The starting design is a helical minibinder of 88 residues, set against a YkgJ family cysteine cluster protein from Thermonema. All structures and binding effects described here come from modelling, and none is an experimental finding.

Target sequence: MQVETLKTETKKAFKRLLQQKNRQRHIEQLAAELHQQVFATTDCLSCANCCRSIPPIVTGNDARRIAKYLGMKERDFVDAYLRMDEDGDQVMKTTPCPFLDEQNYCRIYEVRPKACAEYPHTDMRDFCKHASLHLRNAQWCPAAARIVNQIVEQCL

Starting binder sequence: NEDAFDEAYEEVQRLILENLGPEKALELERRYQKFLLRNQFEADGEEAFARVMRFAARLLAGLPAARREFRRILRRHFSGPFFREILQ

Predicted structure:
Amino acid sequence: MQVETLKTETKKAFKRLLQQKNRQRHIEQLAAELHQQVFATTDCLSCANCCRSIPPIVTGNDARRIAKYLGMKERDFVDAYLRMDEDGDQVMKTTPCPFLDEQNYCRIYEVRPKACAEYPHTDMRDFCKHASLHLRNAQWCPAAARIVNQIVEQCL
Amino acid sequence: NEDAFDEAYEEVQRLILENLGPEKALELERRYQKFLLRNQFEADGEEAFARVMRFAARLLAGLPAARREFRRILRRHFSGPFFREILQ
Repeated sequence: MQVETLKTETKKAFKRLLQQKNRQRHIEQLAAELHQQVFATTDCLSCANCCRSIPPIVTGNDARRIAKYLGMKERDFVDAYLRMDEDGDQVMKTTPCPFLDEQNYCRIYEVRPKACAEYPHTDMRDFCKHASLHLRNAQWCPAAARIVNQIVEQCL
Repeated sequence: NEDAFDEAYEEVQRLILENLGPEKALELERRYQKFLLRNQFEADGEEAFARVMRFAARLLAGLPAARREFRRILRRHFSGPFFREILQ
């Protein structure tokens, strides 16, 4: 379920800003600062939209770590919870995520997949090269939407 | 180019939602987000985008009218060679 709709003007302004080479270093720094500020005040556990809608990639290292945490053999964890997608990536079998409880807590939060820890990627390297990604994630993640809106507001 | 991908994807996403419902639309969205995260800037970014579009085409395989609209969407946004690559 989409959480927030960005205005068309905001989407266009965001793309234009991130394409301006002379501003990219400033925008990269601003995005990093906003990421820290927004996530300090945002409770992703109260939202859980990504956990309900988008199965994460689970790497071999993730699977090993999670299986150990759950007291399972790695193969048993993979068989029970994971599938291969068409691109050859291991992903969570189902949505909503089987580790999401009724209070929107992730039962494996401390050992969650790297994809879950990095989402929505607003602190990624080369932020300005990924405008389309950020705009897509803003439809699902309130923190991403806030970061996009604040970048546009502060740079226009 | 990047804007053409986003524009075509938006139309295709709407087509999938209207014909197949929100669960299939979310499956397509996951694939597009993976494309944007991993492949948009690689030398084979067009091929990666084409794989996303082929997934959409497979979802529509039993729906001739929707599949015709899918082809019209792609034709509006892409040249003949790339259009044919997508439909391989």

Helix 2 of the binder supplies most of the interface, offering hydrophobic side chains to the target's H121, L133 and W140 and basic ones to its acidic stretch of D85, E86, D87 and D89. Helix 1 brings acidic residues to the target's K15 and R136, while helix 3 reaches the acidic stretch. Below, residues are the binder's unless assigned to the target. Each candidate is compared with its parent, the best design up to that point.

The first candidate combines E10Q, L37Y, R38K and F41W. In the parent, E10 and R38 form salt bridges with the target's R136 and D89, L37 rests on its H121, and F41 on its K129 and H130. Binding is predicted to be far looser. No reliable bound arrangement emerges, so the damage cannot be traced to one mutation.

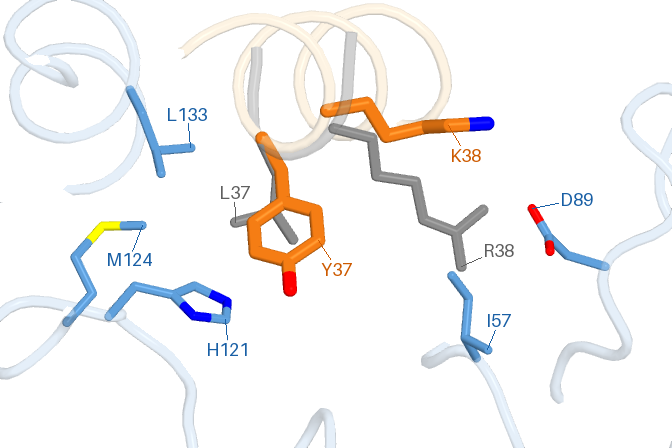
L37Y and R38K, overlaid on the parent's pose near target D89 and H121, with old side chains gray, new ones orange and target residues blue. Throughout, dashed lines are the polar contacts of just the one model drawn; only those that persist from model to model count as bonds in the text.

L37R alone replaces the leucine lying against the target's H121. The model estimates that it greatly diminishes binding. The complex is too uncertain to read, but a long, charged side chain probably suits this partly hydrophobic site poorly.

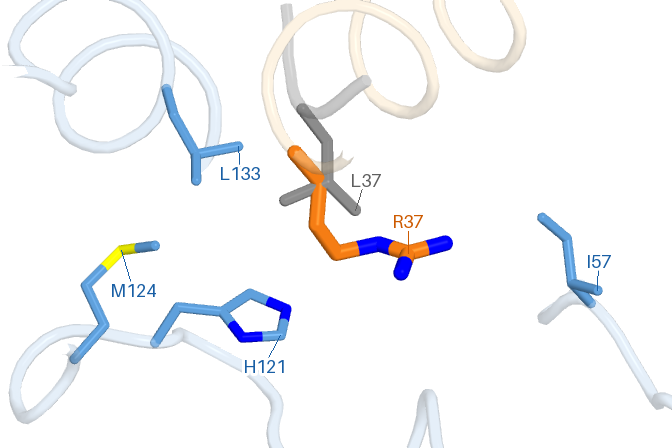
L37R beside target I57, H121, M124 and L133.

E10D shortens the helix 1 acid that pairs with the target's R136. Predicted binding holds about level, and the parent stays. Aspartate keeps the salt bridge, although E29 loses its hydrogen bond to the target's W140. Charge seems to matter more here than reach.

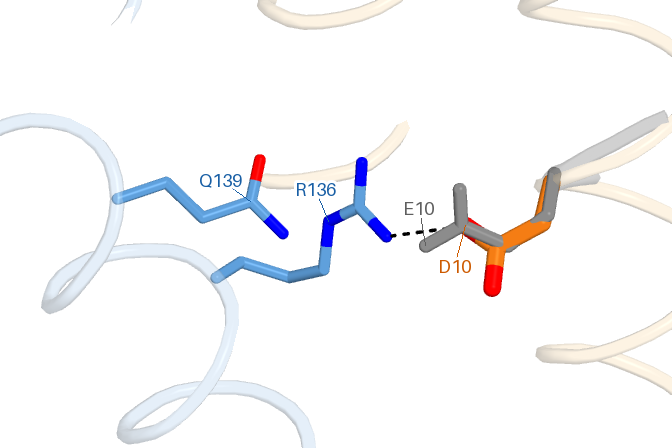
E10D near target R136 and Q139.

The next candidate carries E10P, E29Q, R31K and L36E. E10 and E29 pair with the target's R136, E29 also meets its W140, R31 pairs with its E86, and L36 nestles against its S132, L133 and R136. The set sharply weakens modelled binding and leaves no dependable pose. Proline in a helix, lost acids and a charge at a hydrophobic contact are all plausible causes.

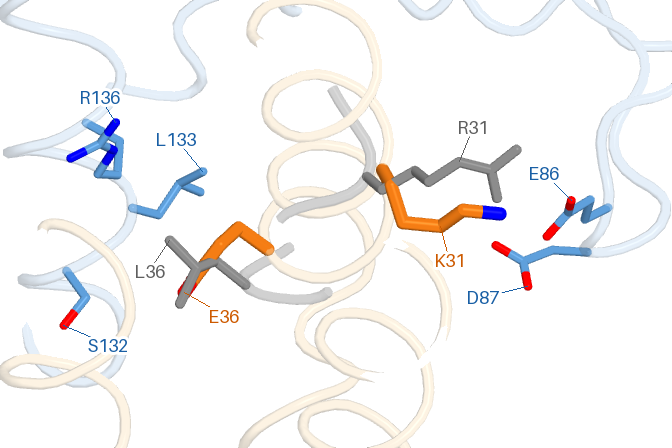
L36E and R31K, overlaid on the parent's pose near target E86, D87, L133 and R136.

D6Q neutralizes a helix 1 residue that forms a salt bridge with the target's K15 and a hydrogen bond with its S132. Expected binding drops steeply. Glutamine only grazes that lysine, and farther off, K34 and R38 lose salt bridges to the target's D85 and D89. The aspartate may help hold the whole binder in register.

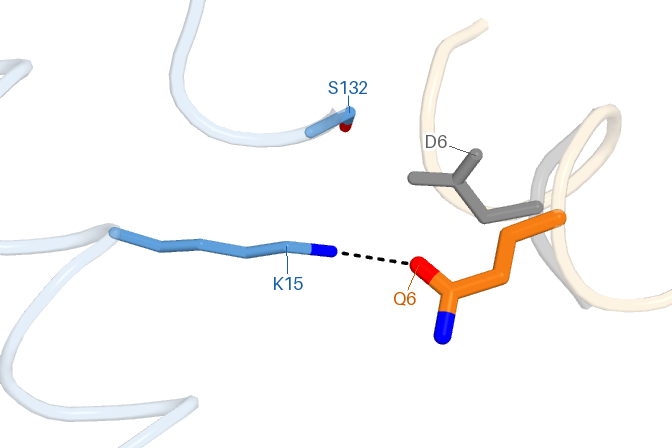
D6Q beside target K15 and S132.

D3E, E29Q, K34M and L36G come together. D3 pairs with the target's K15, E29 and L36 both meet its R136, and K34 bridges its D85, D87 and D89. This candidate probably binds far more loosely than the parent. It finds no trustworthy placement, perhaps because charge pairing and hydrophobic packing are removed at once.

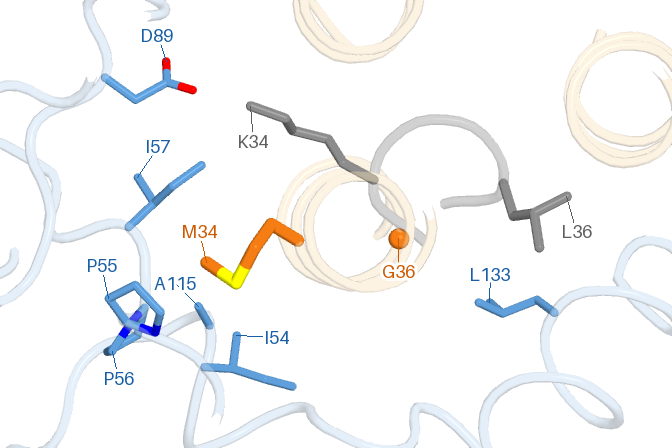
K34M and L36G near target I57, D89 and L133.

F41W enlarges the loop residue that leans on the target's K129 and H130. By the model's estimate, binding hardly changes, and the parent is kept. Tryptophan retains only the lysine contact, while E10 gains a salt bridge to the target's K11. The site appears to accept either aromatic ring.

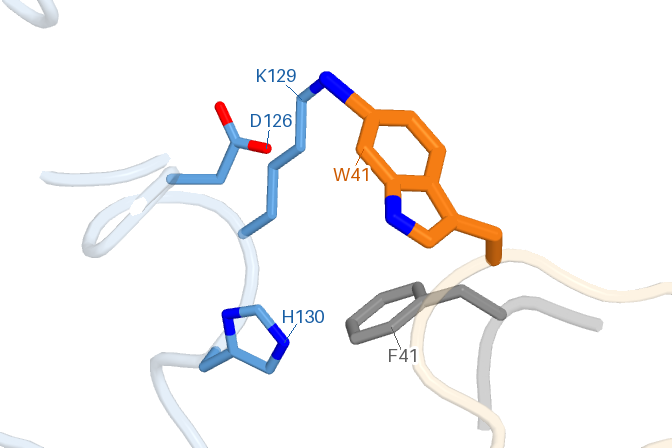
F41W near target D126, K129 and H130.

E2D trims a residue at the start of helix 1 that just brushes the target's K129 and S132. Here predicted binding improves, and the candidate becomes the parent. D2 makes no lasting contact with the target, and R58 loses its salt bridge to the target's E86, so the contacts do not explain the gain.

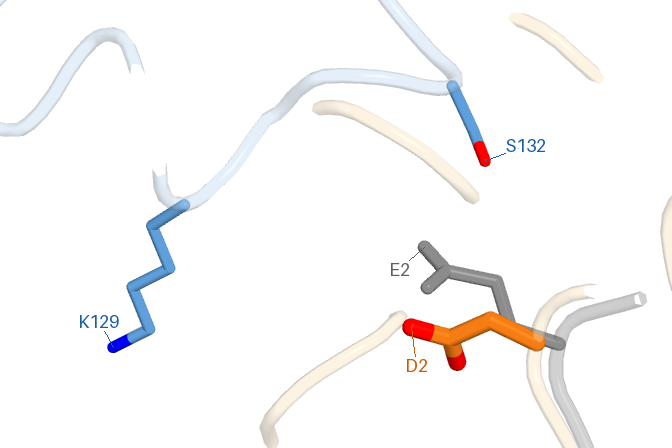
E2D near target K129 and S132.

L36F puts a ring in place of the helix 2 leucine that fits against the target's S132, L133 and R136. It greatly weakens computed binding. The binder shifts, F36 finds no stable partner, and D3, D6 and E10 lose their original salt bridges, though D6 picks up the target's R136. The ring is probably too bulky for the space that leucine fills.

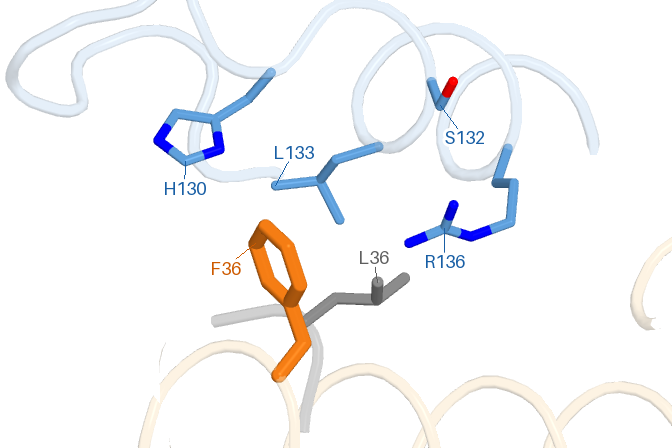
L36F among target H130, S132, L133 and R136.

Another candidate joins F5M, Y9F, Q13Y and E23Q. Of the old residues, only Y9 has a steady contact, lying along the target's R136. Predicted binding rises, and all four mutations pass into the new parent. F9 keeps the arginine contact, Y13 settles against the target's W140, Q23 skims its T95, and M5 stays out of the interface. R58 also regains its salt bridge. The added aromatic contact is an attractive explanation, but no candidate isolates it.

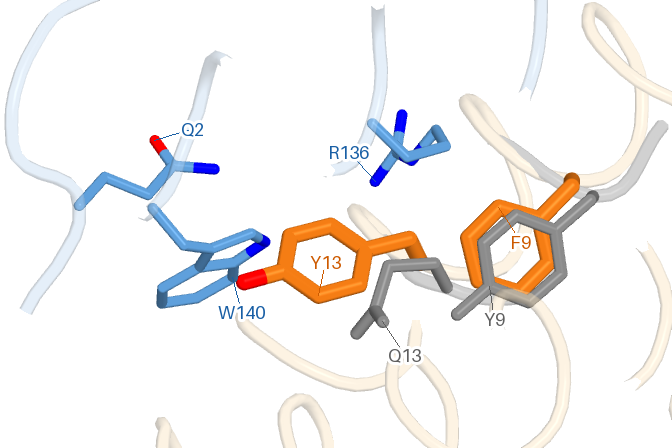
Y9F and Q13Y near target Q2, R136 and W140.

F9L removes the ring that lies against the target's R136. Binding is expected to be much looser. Leucine scarcely reaches the arginine, and D3 and F41 lose contacts with the target's K15 and K129. A flat aromatic face probably suits arginine's planar, charged end better than a branched aliphatic group does.

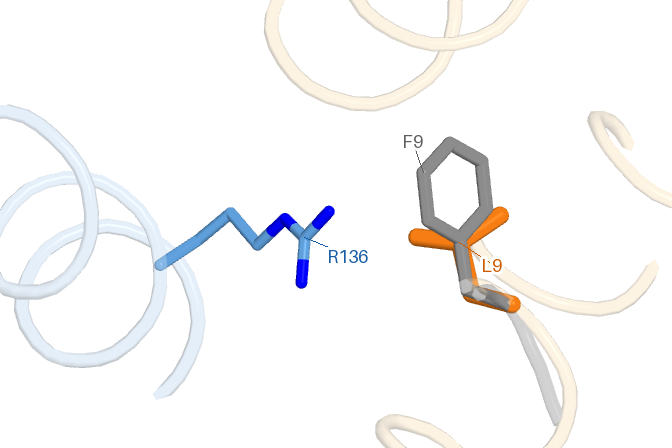
F9L beside target R136, with the parent overlaid on the new pose.

Q23N, Y32A, L37F and R58Y are tried as a group. Q23 is marginally in touch with the target's T95, Y32 and L37 lie against its R136 and H121, and R58 pairs with its E86. The model estimates a large loss of binding and gives no credible pose. Stripping a ring from beside the arginine may contribute, as may crowding at position 37.

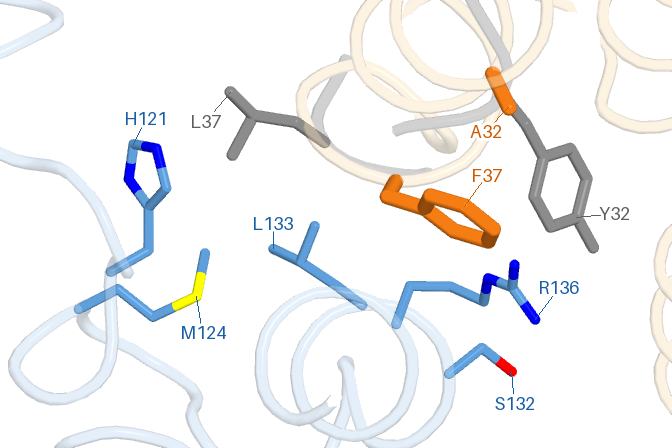
L37F and Y32A, overlaid on the parent's pose near target H121, L133 and R136.

E10L swaps the acid paired with the target's R136 for a hydrophobic side chain. Modelled binding worsens greatly. Leucine makes only glancing contact and cannot form the salt bridge. Since aspartate was tolerated, negative charge is probably what this position needs.

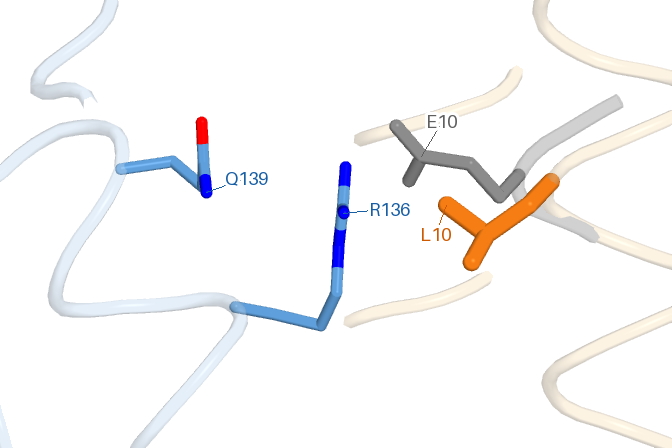
E10L near target R136 and Q139.

L26H, Q33F, K34Q and F55H alter helices 2 and 3. L26 rests on the target's S53 and W140, Q33 lightly borders its Y119, L133 and nearby residues, K34 bridges its aspartates, and F55 lies against its E86. Together they strongly weaken predicted binding. Yet H26 hydrogen-bonds to the backbone of the target's S53, H55 does so to its E86, and F33 fits against its Y119, H121, L133 and N137. Q34 meets the target's I57 but has no salt bridges, a loss that may outweigh the additions.

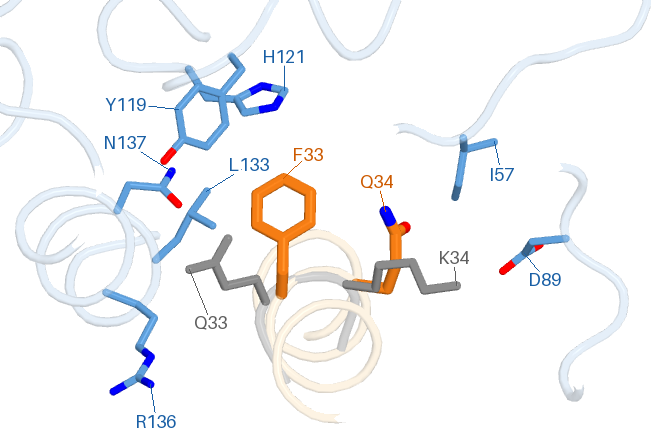
Q33F and K34Q near target I57, D89, Y119, H121 and L133.

Y13W, R31T, L37A and F41L change residues that contact, respectively, the target's W140, its E86 and D87, its H121, and its K129 and H130. Expected binding falls a long way, with no convincing complex. Smaller side chains at 31, 37 and 41 may give up too much charge pairing and surface.

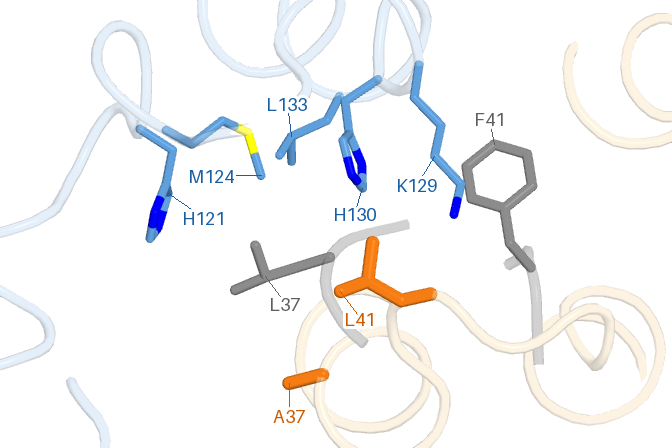
L37A and F41L, overlaid on the parent's pose near target H121, K129 and H130.

L26G, K34F, F41G and F55L replace the lysine at the target's aspartates and the side chains resting on its W140, K129 and E86. The result is probably far looser than the parent. G26 and L55 keep only faint contacts, F34 and G41 keep no steady ones, and R38 parts from the target's D89. Glycine has no side chain to pack and phenylalanine no charge to pair, so several losses likely add up.

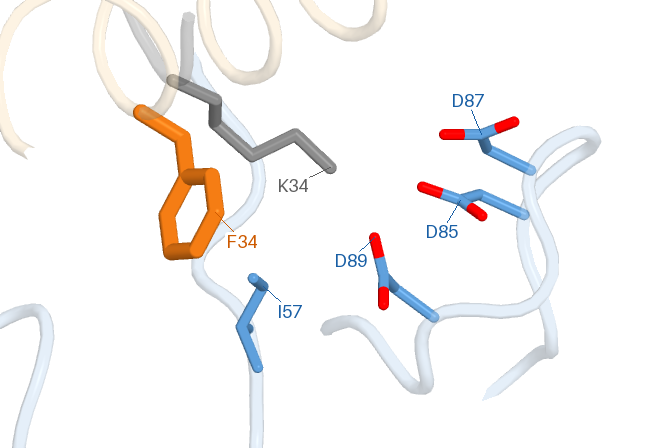
K34F near target I57, D85, D87 and D89.

D6N, F9Y, Q33M and R38L act on the salt bridges to the target's K15 and D89, the ring beside its R136, and the glutamine loosely bordering its L133. The model estimates much diminished binding and cannot place the binder reliably. Tyrosine served at position 9 in the starting design, so the lost charges are likelier suspects.

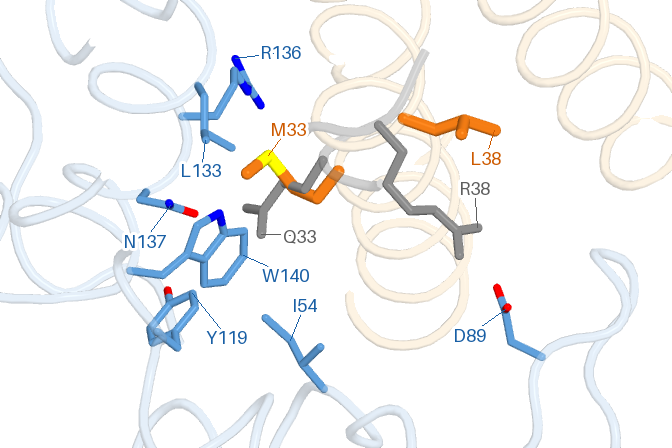
Q33M and R38L, overlaid on the parent's pose near target D89, Y119 and L133.

D2Q, F9Q, E27D and A65E form a set in which only F9, against the target's R136, has a steady contact beforehand. Predicted binding worsens markedly. Q9 still touches the arginine, D27 hydrogen-bonds to the backbone of the target's I54, and Q2 and E65 stay clear. However, E10 trades the target's R136 for its K11, and L36 slips off its S132 and L133. Losing the ring may unsettle this region, though the other mutations could share responsibility.

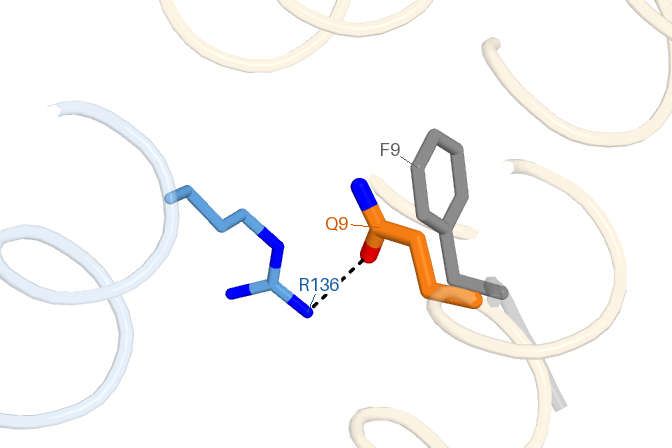
F9Q beside target R136.

The best design overall carries E2D, F5M, Y9F, Q13Y and E23Q. It is predicted to bind better than the starting design, and its interface is modelled with confidence.

Final binder sequence: NDDAMDEAFEEVYRLILENLGPQKALELERRYQKFLLRNQFEADGEEAFARVMRFAARLLAGLPAARREFRRILRRHFSGPFFREILQ

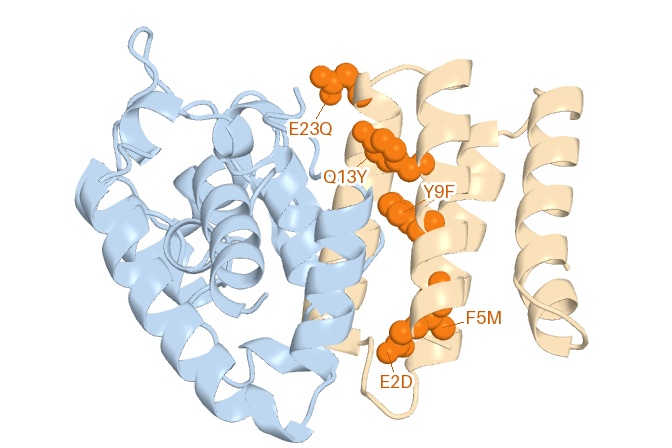
The whole final complex, with the target pale blue, the binder pale orange and side chains that differ from the start as orange spheres.

The predictions favor a binder that surrounds the target's R136 with an aromatic ring at 9, an acid at 10 and leucine at 36, and that keeps aspartate at 6 for the target's K15 and S132. Leucine at 37 suits the target's H121, and either phenylalanine or tryptophan serves at 41. With less direct support, they favor keeping Y13, L26 and E29 at the target's W140, Y32 at its R136, and the basic R30, R31, K34, R38 and R58 along its acidic stretch. They argue against neutralizing positions 6 or 10, removing the ring at 9, enlarging 36 to phenylalanine, placing arginine at 37, or trading established salt bridges for new contacts elsewhere.